Designing an antibody against a heavy metal transport protein

The target is a heavy metal transport/detoxification protein from the Microgenomates group, or possibly one domain of it. The binding site spans two helices and their neighbouring loops.

Target sequence: MFDRLKKMFGKSEAPVGTTTWTAHISGMHCGSCAMNIDSALEELDGVIDAHTDYRSNTLTLRVKAEFSTNLENEKKVREIVAGLGYKMEKVER

Starting antibody Fv: VH: EVQLVESGGGLVQPGGSLRLSCAASGFTFDVNLIHWVRQAPGKGLEWVSAIFVSSGNTYYADSVKGRFTISRDNSKNTLYLQMNSLRAEDTAVYYCARREVDEDVVSRREFVWGQGTLVTVSS VL: DIQMTQSPSSLSASVGDRVTITCQASQDVNNRVNWYQQKPGKAPKLLIYDTSNLETGVPSRFSGSGSGTDFTFTISSLQPEDIATYYCQQFASIKWTFGQGTKVEIK

The two are predicted to dock like this:
């Protein structure tokens, strides 16, 4: 199995103590918009990685389990997205 | 009336420490992203650090990481910039500047600057 | 980090001249560009926000335009009180960056 395929399936089979969030992000129109979001979110303690796709308007955020159980952490993510000038819609865990 | 007032600047020796304050008034403090920006004498503007006031999330320029710490005290509507291990190249006027953070951010663009406080790092 | 390359670094023009200053961003900044005027000993003063919006109280001789990576600031008819240094700024990332500045003088 290729390492790239292992990473793709690894997201769906997240290690013990991790979880994946998905959200819709409105207001993006460029790939650099997405990279700015990813960079800002990846600096948060408890975020493993962020991937924003401006074409599908989706954010995929992989986090430690303790990050996901702290109810204030979704507010932090929304705040950062808003601080860059975009709007985070409904979050699914 | 929206105001930011910096204080705490002064003369300090290399390797020393100094804490700057940014007192905020005239707006709801906790919905803001507040920045420190500096300007060395005769030079351009350089971003230093930022904090989301509500969450306390912080960001730093590479030139100050590990030496400077931005923080806030929401009960006093005040930000701080703790500057340690100061160097000659840290000599500058330090400004705080704010941008309002709101879930409907596309409807508002507001940038407010203080008047600055001078930090001089010299033997 | 996003670089903002501003030109020219200085210029000298006569009262009434049209003045143009440019900034090029190292990547698309989604029109998140501000322009500031700074006089000696003063904080930067916001003139133009979001590429082209005139800040309250700023004379209409100041304007901004651009998109993507290329941005332009214009003074349609230079006045003596416009002697200052002008800066562009991107705010597309949390880490703001500024152009190097353009010093504008009267001949």
């Amino acid at each position: 199995m290729f390492d790239r395929l292992k990473k793709m399936f690894g997201k769906s089979e997240a290690p013990v103590g991790t979880t994946t969030w998905t959200a819709h992000i409105s207001g993006m129109h460029c790939g650099s918009c997405a990279m700015n979001i990813d960079s800002a979110l990846e600096e948060l303690d408890g975020v493993i990685d962020a991937h924003t796709d401006y074409r599908s308007n989706t954010l995929t955020l992989r986090v430690k389990a303790e990050f996901s159980t702290n109810l204030e952490n979704e507010k932090k993510v929304r705040e950062i997205v808003a601080g860059l000038g975009y709007k985070m819609e409904k979050v699914e865990r | 009336e929206v105001q930011l007032v910096e204080s705490g600047g002064g003369l300090v020796q290399p390797g020393g420490s100094l804490r700057l304050s940014c007192a905020a008034s005239g707006f709801t403090f906790d919905v803001n992203l507040i920045h420190w920006v500096r300007q060395a004498p005769g030079k351009g503007l350089e971003w230093v650090s930022a904090i989301f006031v509500s969450s306390g999330n912080t960001y730093y320029a590479d030139s100050v990481k590990g030496r400077f710490t931005i923080s806030r005290d929401n009960s006093k509507n005040t930000l701080y910039l703790q500057m340690n291990s100061l160097r000659a190249e840290d000599t500058a006027v330090y400004y705080c500047a704010r941008r309002e953070v709101d879930e409907d951010v596309v409807s508002r663009r507001e940038f407010v600057w203080g008047q600055g406080t001078l930090v001089t790092v010299s033997s | 980090d996003i670089q903002m390359t501003q030109s020219p670094s200085s210029l000298s023009a006569s009262v009434g001249d049209r003045v143009t200053i440019t900034c090029q961003a190292s990547q698309d900044v989604n029109n998140r560009v501000n322009w500031y005027q700074q006089k000696p000993g003063k904080a930067p003063k916001l003139l133009i926000y979001d590429t082209s919006n005139l800040e309250t109280g700023v004379p209409s001789r100041f304007s901004g335009s651009g998109s993507g990576t290329d941005f332009t600031f214009t003074i349609s008819s230079l006045q003596p009180e416009d002697i200052a240094t002008y800066y562009c700024q991107q705010f597309a990332s949390i880490k703001w960056t500024f152009g190097q500045g353009t010093k504008v003088e009267i001949k």

Numbering is sequential along each chain. Binder residues are marked heavy or light, and the residues they contact are the target's. All structures and binding effects here are computed, not measured.

1. Problem: The first round combines heavy S54K, S55Y and Y59W with light R32P. Heavy S54 grazes E79, heavy S55 hydrogen-bonds to it, heavy Y59 bonds to the A40 backbone and lies against A40 and E43, and light R32 bonds to the L84 and G85 backbone. Is this variant predicted to bind worse? Solution: Yes, far worse. No reliable pose emerges, perhaps because several hydrogen bonds are disturbed together.

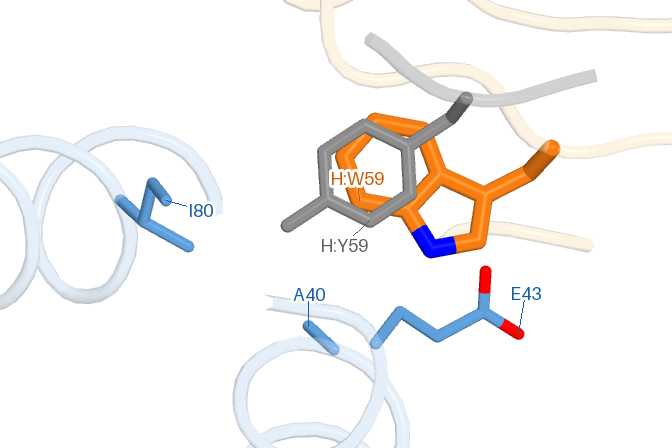
Heavy Y59W beside A40, E43 and I80, with the old side chain gray, the new one orange and target residues blue. Here and below, any dashes link polar atoms that lie close in one sampled model; some don't hold up in repeat predictions, and the text doesn't count them.

2. Problem: Heavy S54N, S55Y and Y59L alter the same contacts with E79, A40 and E43, while light A92Y replaces a residue whose backbone bonds to N36. Is this bad news for predicted binding? Solution: Yes, very bad. The pose is uncertain; tyrosines may crowd places where small residues fit.

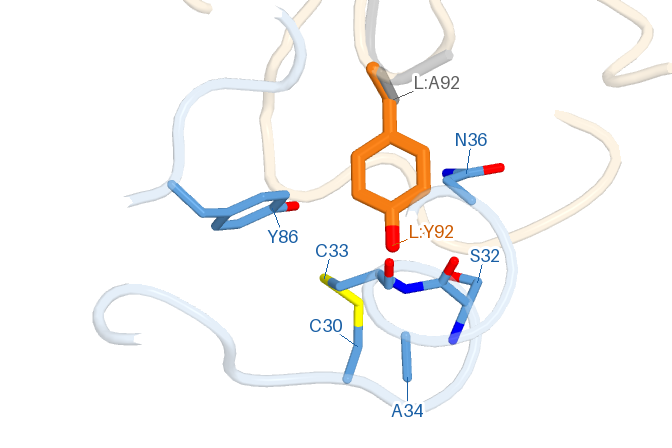
Light A92Y near C33 and N36, overlaid on the earlier pose.

3. Problem: Heavy F52G removes a ring resting on E79, I80 and G83. Does this favour or disfavour modelled binding? Solution: It strongly disfavours it, leaving no dependable pose. G83 has no side chain, so the ring probably covers a flat patch that glycine leaves bare.

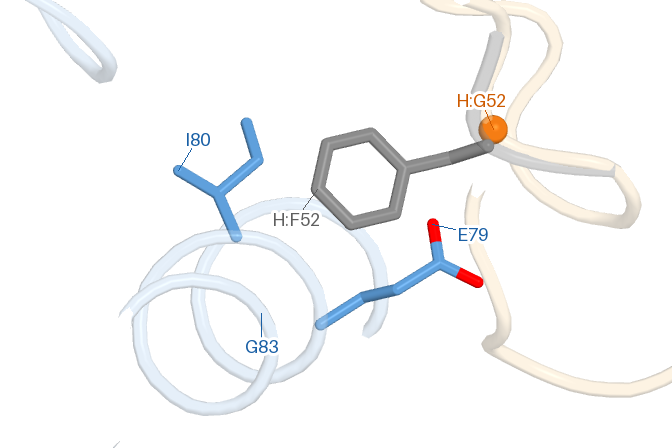
Heavy F52G near E79, I80 and G83, overlaid on the earlier pose.

4. Problem: Heavy R99W, V101I and D102P join light D28S. Heavy R99 bonds to the G83 backbone, heavy V101 touches G83, heavy D102 grazes A82, and light D28 contacts C30 and S32. Is the predicted effect on affinity positive, negative or null? Solution: Strongly negative, with no convincing pose. Extra bulk near G83 is one possible cause.

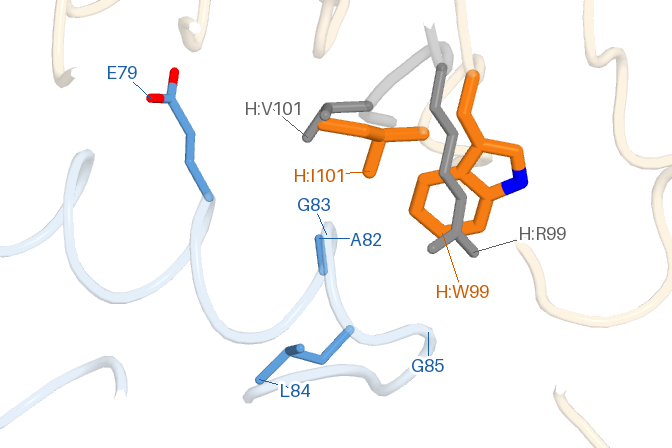
Heavy R99W and V101I near A82, G83 and L84.

5. Problem: Heavy Y59V replaces the tyrosine against A40 and E43. Say whether it raises predicted binding. Solution: It doesn't; it lowers it sharply. The pose is unresolved, and valine is probably too short to cover this helix face.

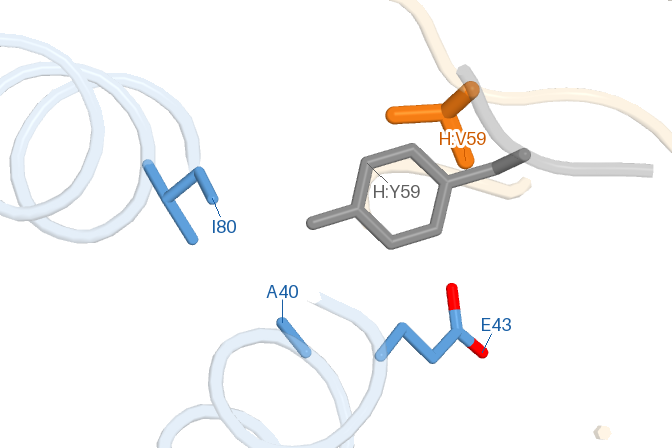
Heavy Y59V beside A40, E43 and I80.

6. Problem: Heavy N57T replaces an asparagine resting on L44. Is the variant expected to bind worse? Solution: No, better, and it becomes the running best. Threonine only brushes L44, K76, E79 and I80, so contacts do not readily explain the gain.

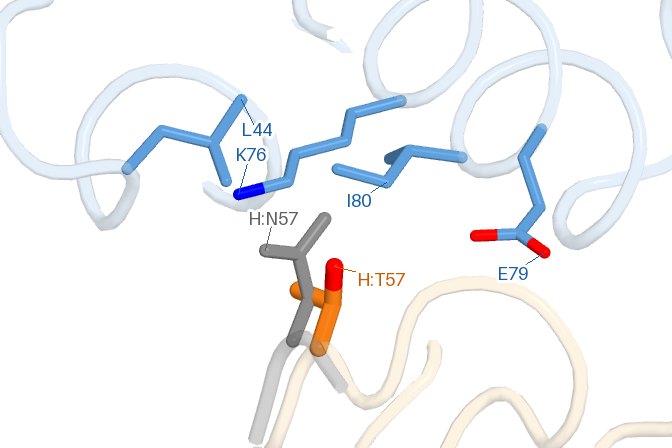
Heavy N57T among L44, K76, E79 and I80.

7. Problem: Heavy F52K and D104Q accompany light D28M and S93D. Heavy F52 covers E79, I80 and G83, heavy D104 forms a salt bridge with K87, light D28 contacts C30 and S32, and light S93 grazes N36 and L84. Is this bad news for predicted binding? Solution: Yes, very bad, with no trustworthy pose. Losing both ring and salt bridge plausibly contributes.

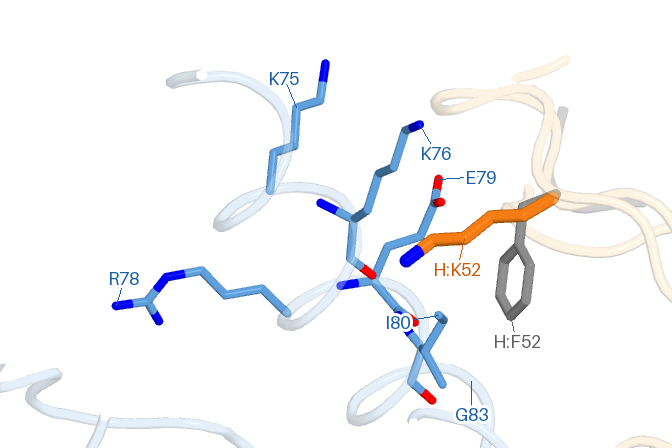
Heavy F52K near E79, I80 and G83, overlaid on the earlier pose.

8. Problem: Heavy F52Y and S55N come with light D28S and S93I. Heavy S55 touches K76 and bonds to E79; the others start as in round 7. Comment on whether this favours modelled binding. Solution: It heavily disfavours it, and the pose is uncertain. Tyrosine keeps the ring, so its hydroxyl or the accompanying replacements may be responsible.

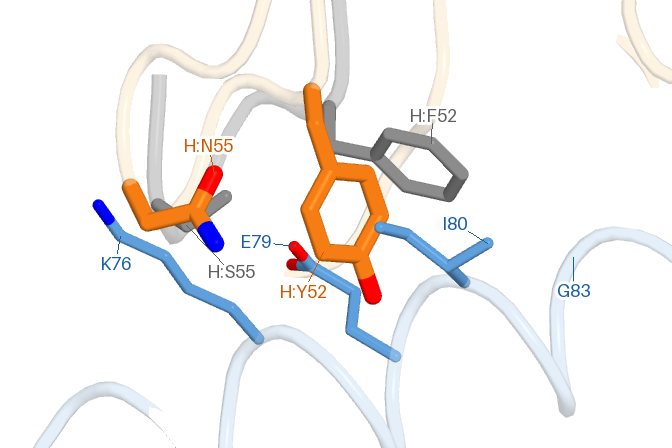
Heavy F52Y and S55N near K76, E79 and I80, overlaid on the earlier pose.

9. Problem: The same positions, with the same initial contacts, take heavy F52Y and S55D and light D28V and S93H. Is the predicted effect positive, negative or null? Solution: Strongly negative. No pose is dependable; aspartate at heavy 55 could repel E79, though it is not tested alone.

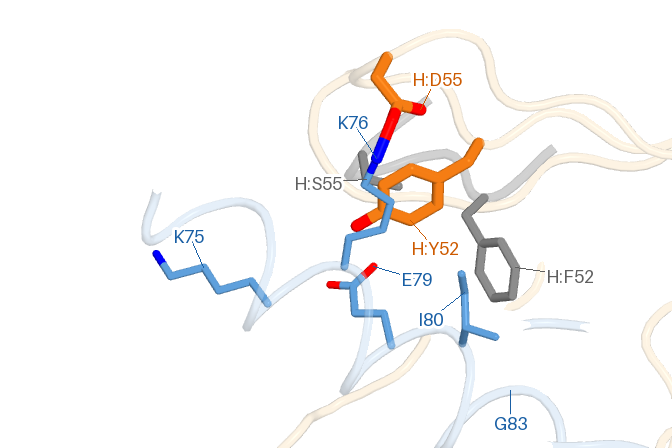
Heavy F52Y and S55D near K76, E79 and I80.

10. Problem: Heavy L33Q and V101N join light A92Q and S93Y. Heavy L33 grazes G83, heavy V101 rests on A82 and G83, and both light residues meet N36. Say whether this raises predicted binding. Solution: It doesn't; binding falls steeply, without a reliable pose. Polar amides may suit the patch around G83 poorly.

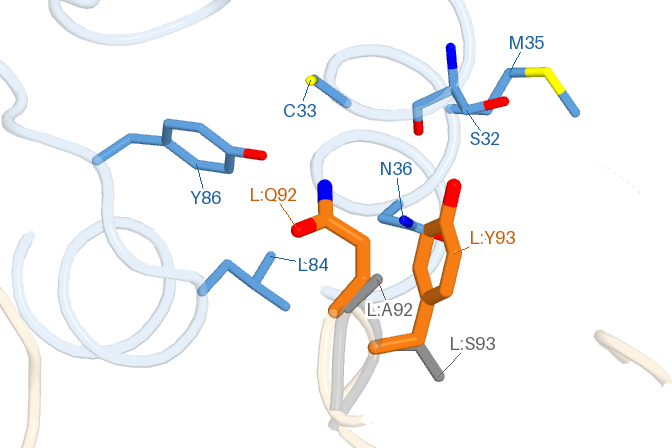
Light A92Q and S93Y near N36 and L84, overlaid on the earlier pose.

11. Problem: This round makes light Q27N, D28E, R32Y and S93N. Light Q27 and S93 graze N36, light D28 contacts C30 and S32, and light R32 bonds to the G85 backbone and leans on Y86. Is the variant predicted to bind worse? Solution: Yes, far worse. Light N93 gains a bond to N36, but light Y32 only skims L84 to Y86, light E28 leaves C30, and light N30 loses C33 and Y86. These losses probably outweigh the new bond.

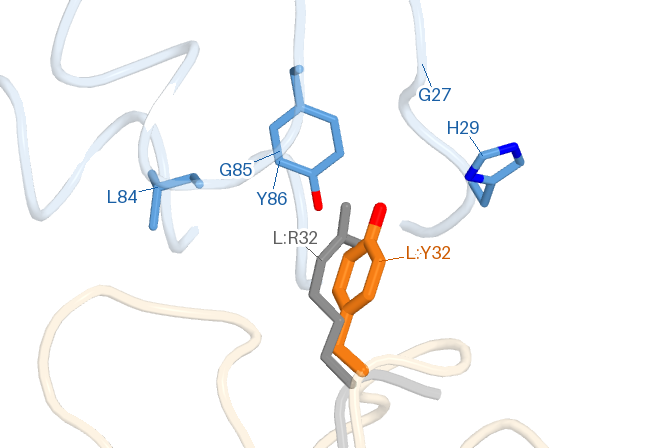
Light R32Y beside L84, G85 and Y86.

12. Problem: Heavy S55T, Y59F and R108I accompany light N30D. Heavy S55 contacts K76 and E79, heavy Y59 contacts A40 and E43, heavy R108 has no steady partner, and light N30 touches C33 and bonds to Y86. Is this bad news for predicted binding? Solution: No, it is good news, and all four enter the running best. Heavy T55 keeps the E79 bond and reaches K75, heavy F59 loses the A40 bond but adds I80, and heavy I108 meets G85. Light D30 bonds to H29, and heavy S54 to K75. Broader packing may help, though no replacement can be singled out.

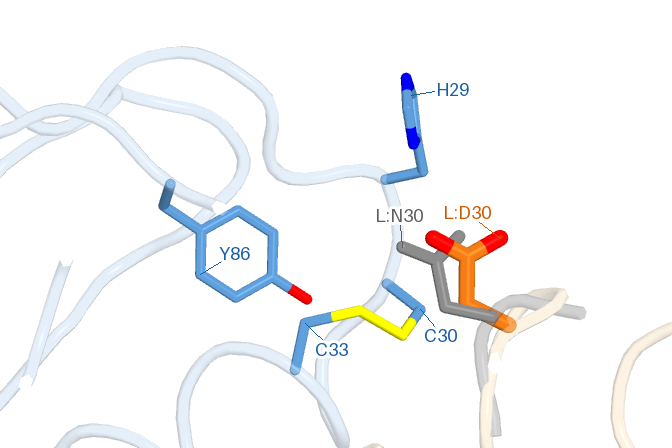
Light N30D among H29, C33 and Y86.

13. Problem: The replacements are heavy N32S, F59Y, R99D and E103L. Heavy N32 has no steady partner, heavy F59 covers A40, E43 and I80, heavy R99 bonds to the G83 backbone, and heavy E103 grazes R78, A82 and K87. Does this favour or disfavour modelled binding? Solution: It strongly disfavours it, and the pose is unresolved. Aspartate is a suspect, since it cannot donate a hydrogen bond to a backbone carbonyl.

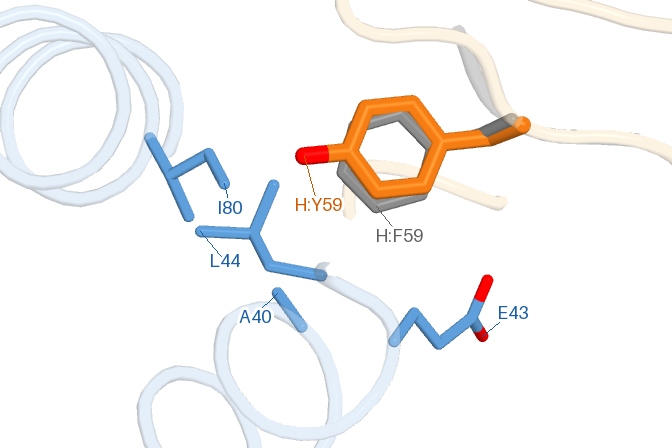
Heavy F59Y near A40, E43 and I80, overlaid on the earlier pose.

14. Problem: Heavy F52R, S54G and F59V join light D30Q. Both old rings touch I80, heavy S54 bonds to K75, and light D30 bonds to H29. Is the predicted effect positive, negative or null? Solution: Strongly negative, with no convincing pose. That fits rounds 3 and 5, where removing either ring alone is costly.

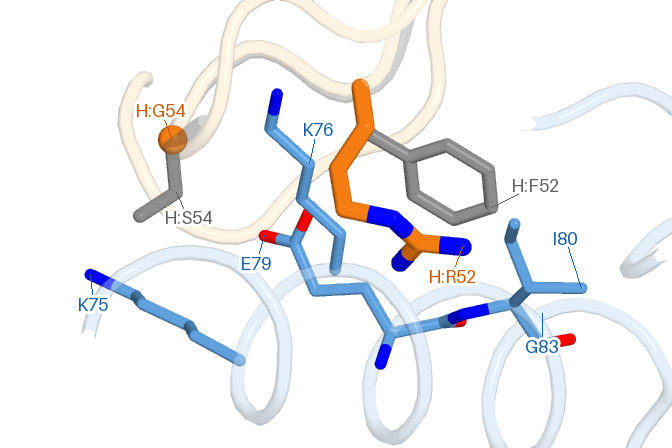
Heavy F52R and S54G near K75, E79 and I80, overlaid on the earlier pose.

15. Problem: Heavy F52N puts an amide in place of the ring on E79, I80 and G83. Say whether it raises predicted binding. Solution: It doesn't; it lowers it greatly. The pose is uncertain, and asparagine likely offers too little nonpolar surface.

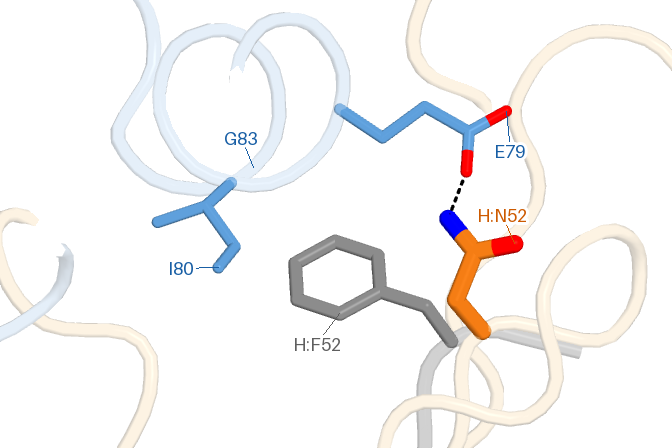
Heavy F52N beside E79, I80 and G83.

16. Problem: Heavy E103L alone replaces the glutamate grazing R78, A82 and K87. Is the variant expected to bind worse? Solution: No, about equally, and the running best stands. Leucine finds no steady partner, while heavy I108 leaves G85 and light D30 leaves C33. The glutamate apparently contributes little.

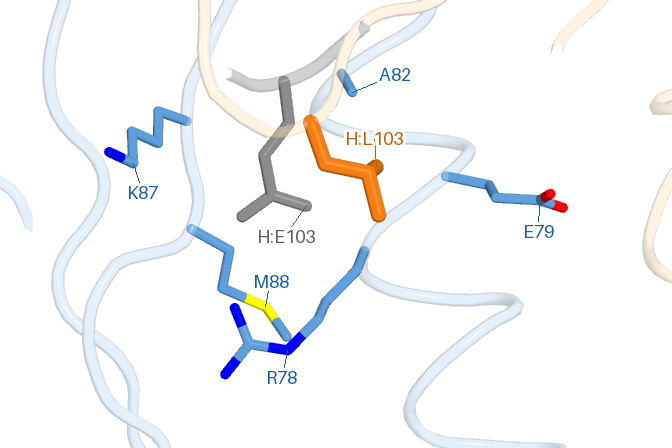
Heavy E103L near R78, A82 and K87.

17. Problem: Heavy F52A, T57H and I108L come with light I94M. Heavy F52 covers E79, I80 and G83, heavy T57 brushes L44 and its neighbours, heavy I108 touches G85, and light I94 touches L84. Is this bad news for predicted binding? Solution: Yes, very bad. Light M94 keeps L84 and heavy H57 rests on L44, but heavy A52 retains only E79 and heavy L108 has no steady contact. The missing ring is a likely cause.

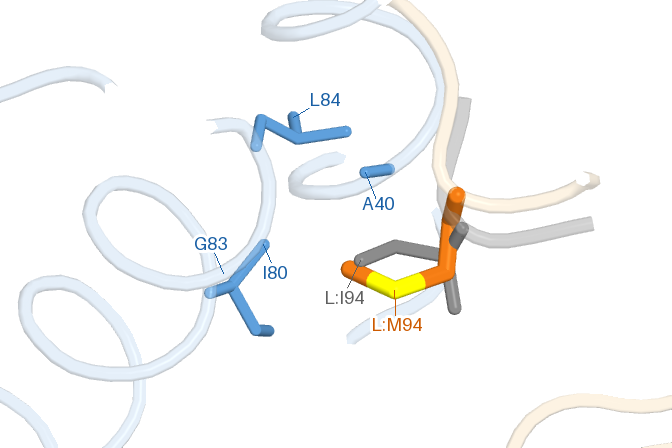
Light I94M near I80, G83 and L84.

18. Problem: Heavy R99Q, E103L and S107G join light F91T. Heavy R99 bonds to the G83 backbone, heavy E103 grazes R78, A82 and K87, and the other two lack steady contacts. Comment on whether this favours modelled binding. Solution: It favours it, and all four are kept. Heavy Q99 preserves the G83 bond, heavy L103 lies against R78 and E79, and heavy G107 bonds backbone to backbone with G85. Heavy V106 reaches S26 and G27, though light T91 has no steady partner and the light chain's bonds to S32 disappear. Since heavy E103L alone is neutral, the gain probably needs its companions, perhaps through glycine letting the loop settle differently.

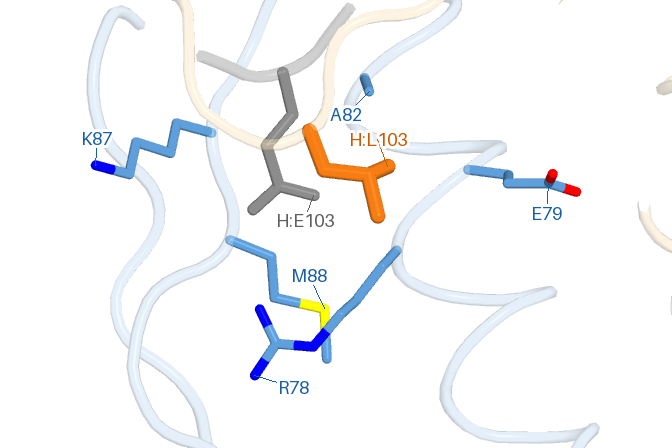
Heavy E103L near R78, E79 and A82.

The overall best design carries the replacements from rounds 6, 12 and 18. It has a confidently modelled interface and is predicted to bind far better than the start.

Final design: VH: EVQLVESGGGLVQPGGSLRLSCAASGFTFDVNLIHWVRQAPGKGLEWVSAIFVSTGTTFYADSVKGRFTISRDNSKNTLYLQMNSLRAEDTAVYYCARQEVDLDVVGIREFVWGQGTLVTVSS VL: DIQMTQSPSSLSASVGDRVTITCQASQDVDNRVNWYQQKPGKAPKLLIYDTSNLETGVPSRFSGSGSGTDFTFTISSLQPEDIATYYCQQTASIKWTFGQGTKVEIK

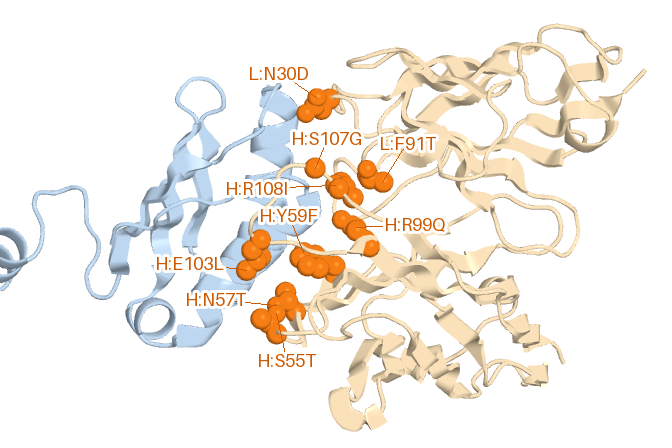
The final complex, target pale blue and binder pale orange, with side chains that differ from the start as orange spheres.

The predictions favour phenylalanine at heavy 52, over E79, I80 and G83, and an aromatic ring at heavy 59, over A40 and E43, where the hydroxyl seems dispensable. Threonine at heavy 57 is the only gain isolated to one replacement.

Evidence elsewhere comes from combined changes and final contacts. It favours small hydroxyl residues at heavy 54 and 55 for K75 and E79, a hydrogen-bond donor at heavy 99 for the G83 backbone, and glycine at heavy 107 beside G85. Nonpolar residues at heavy 103, 106 and 108 and light 94 extend the packing. Light D30 meets H29, light R32 bonds to the L84 and G85 backbone, the backbone of light A92 bonds to N36, and light K95 pairs with E43.

Above all, the predictions argue against trading either ring for a small side chain. They also caution, less firmly, against adding bulk at heavy 55 or light 92, or removing the donors that face the backbone from G83 to G85.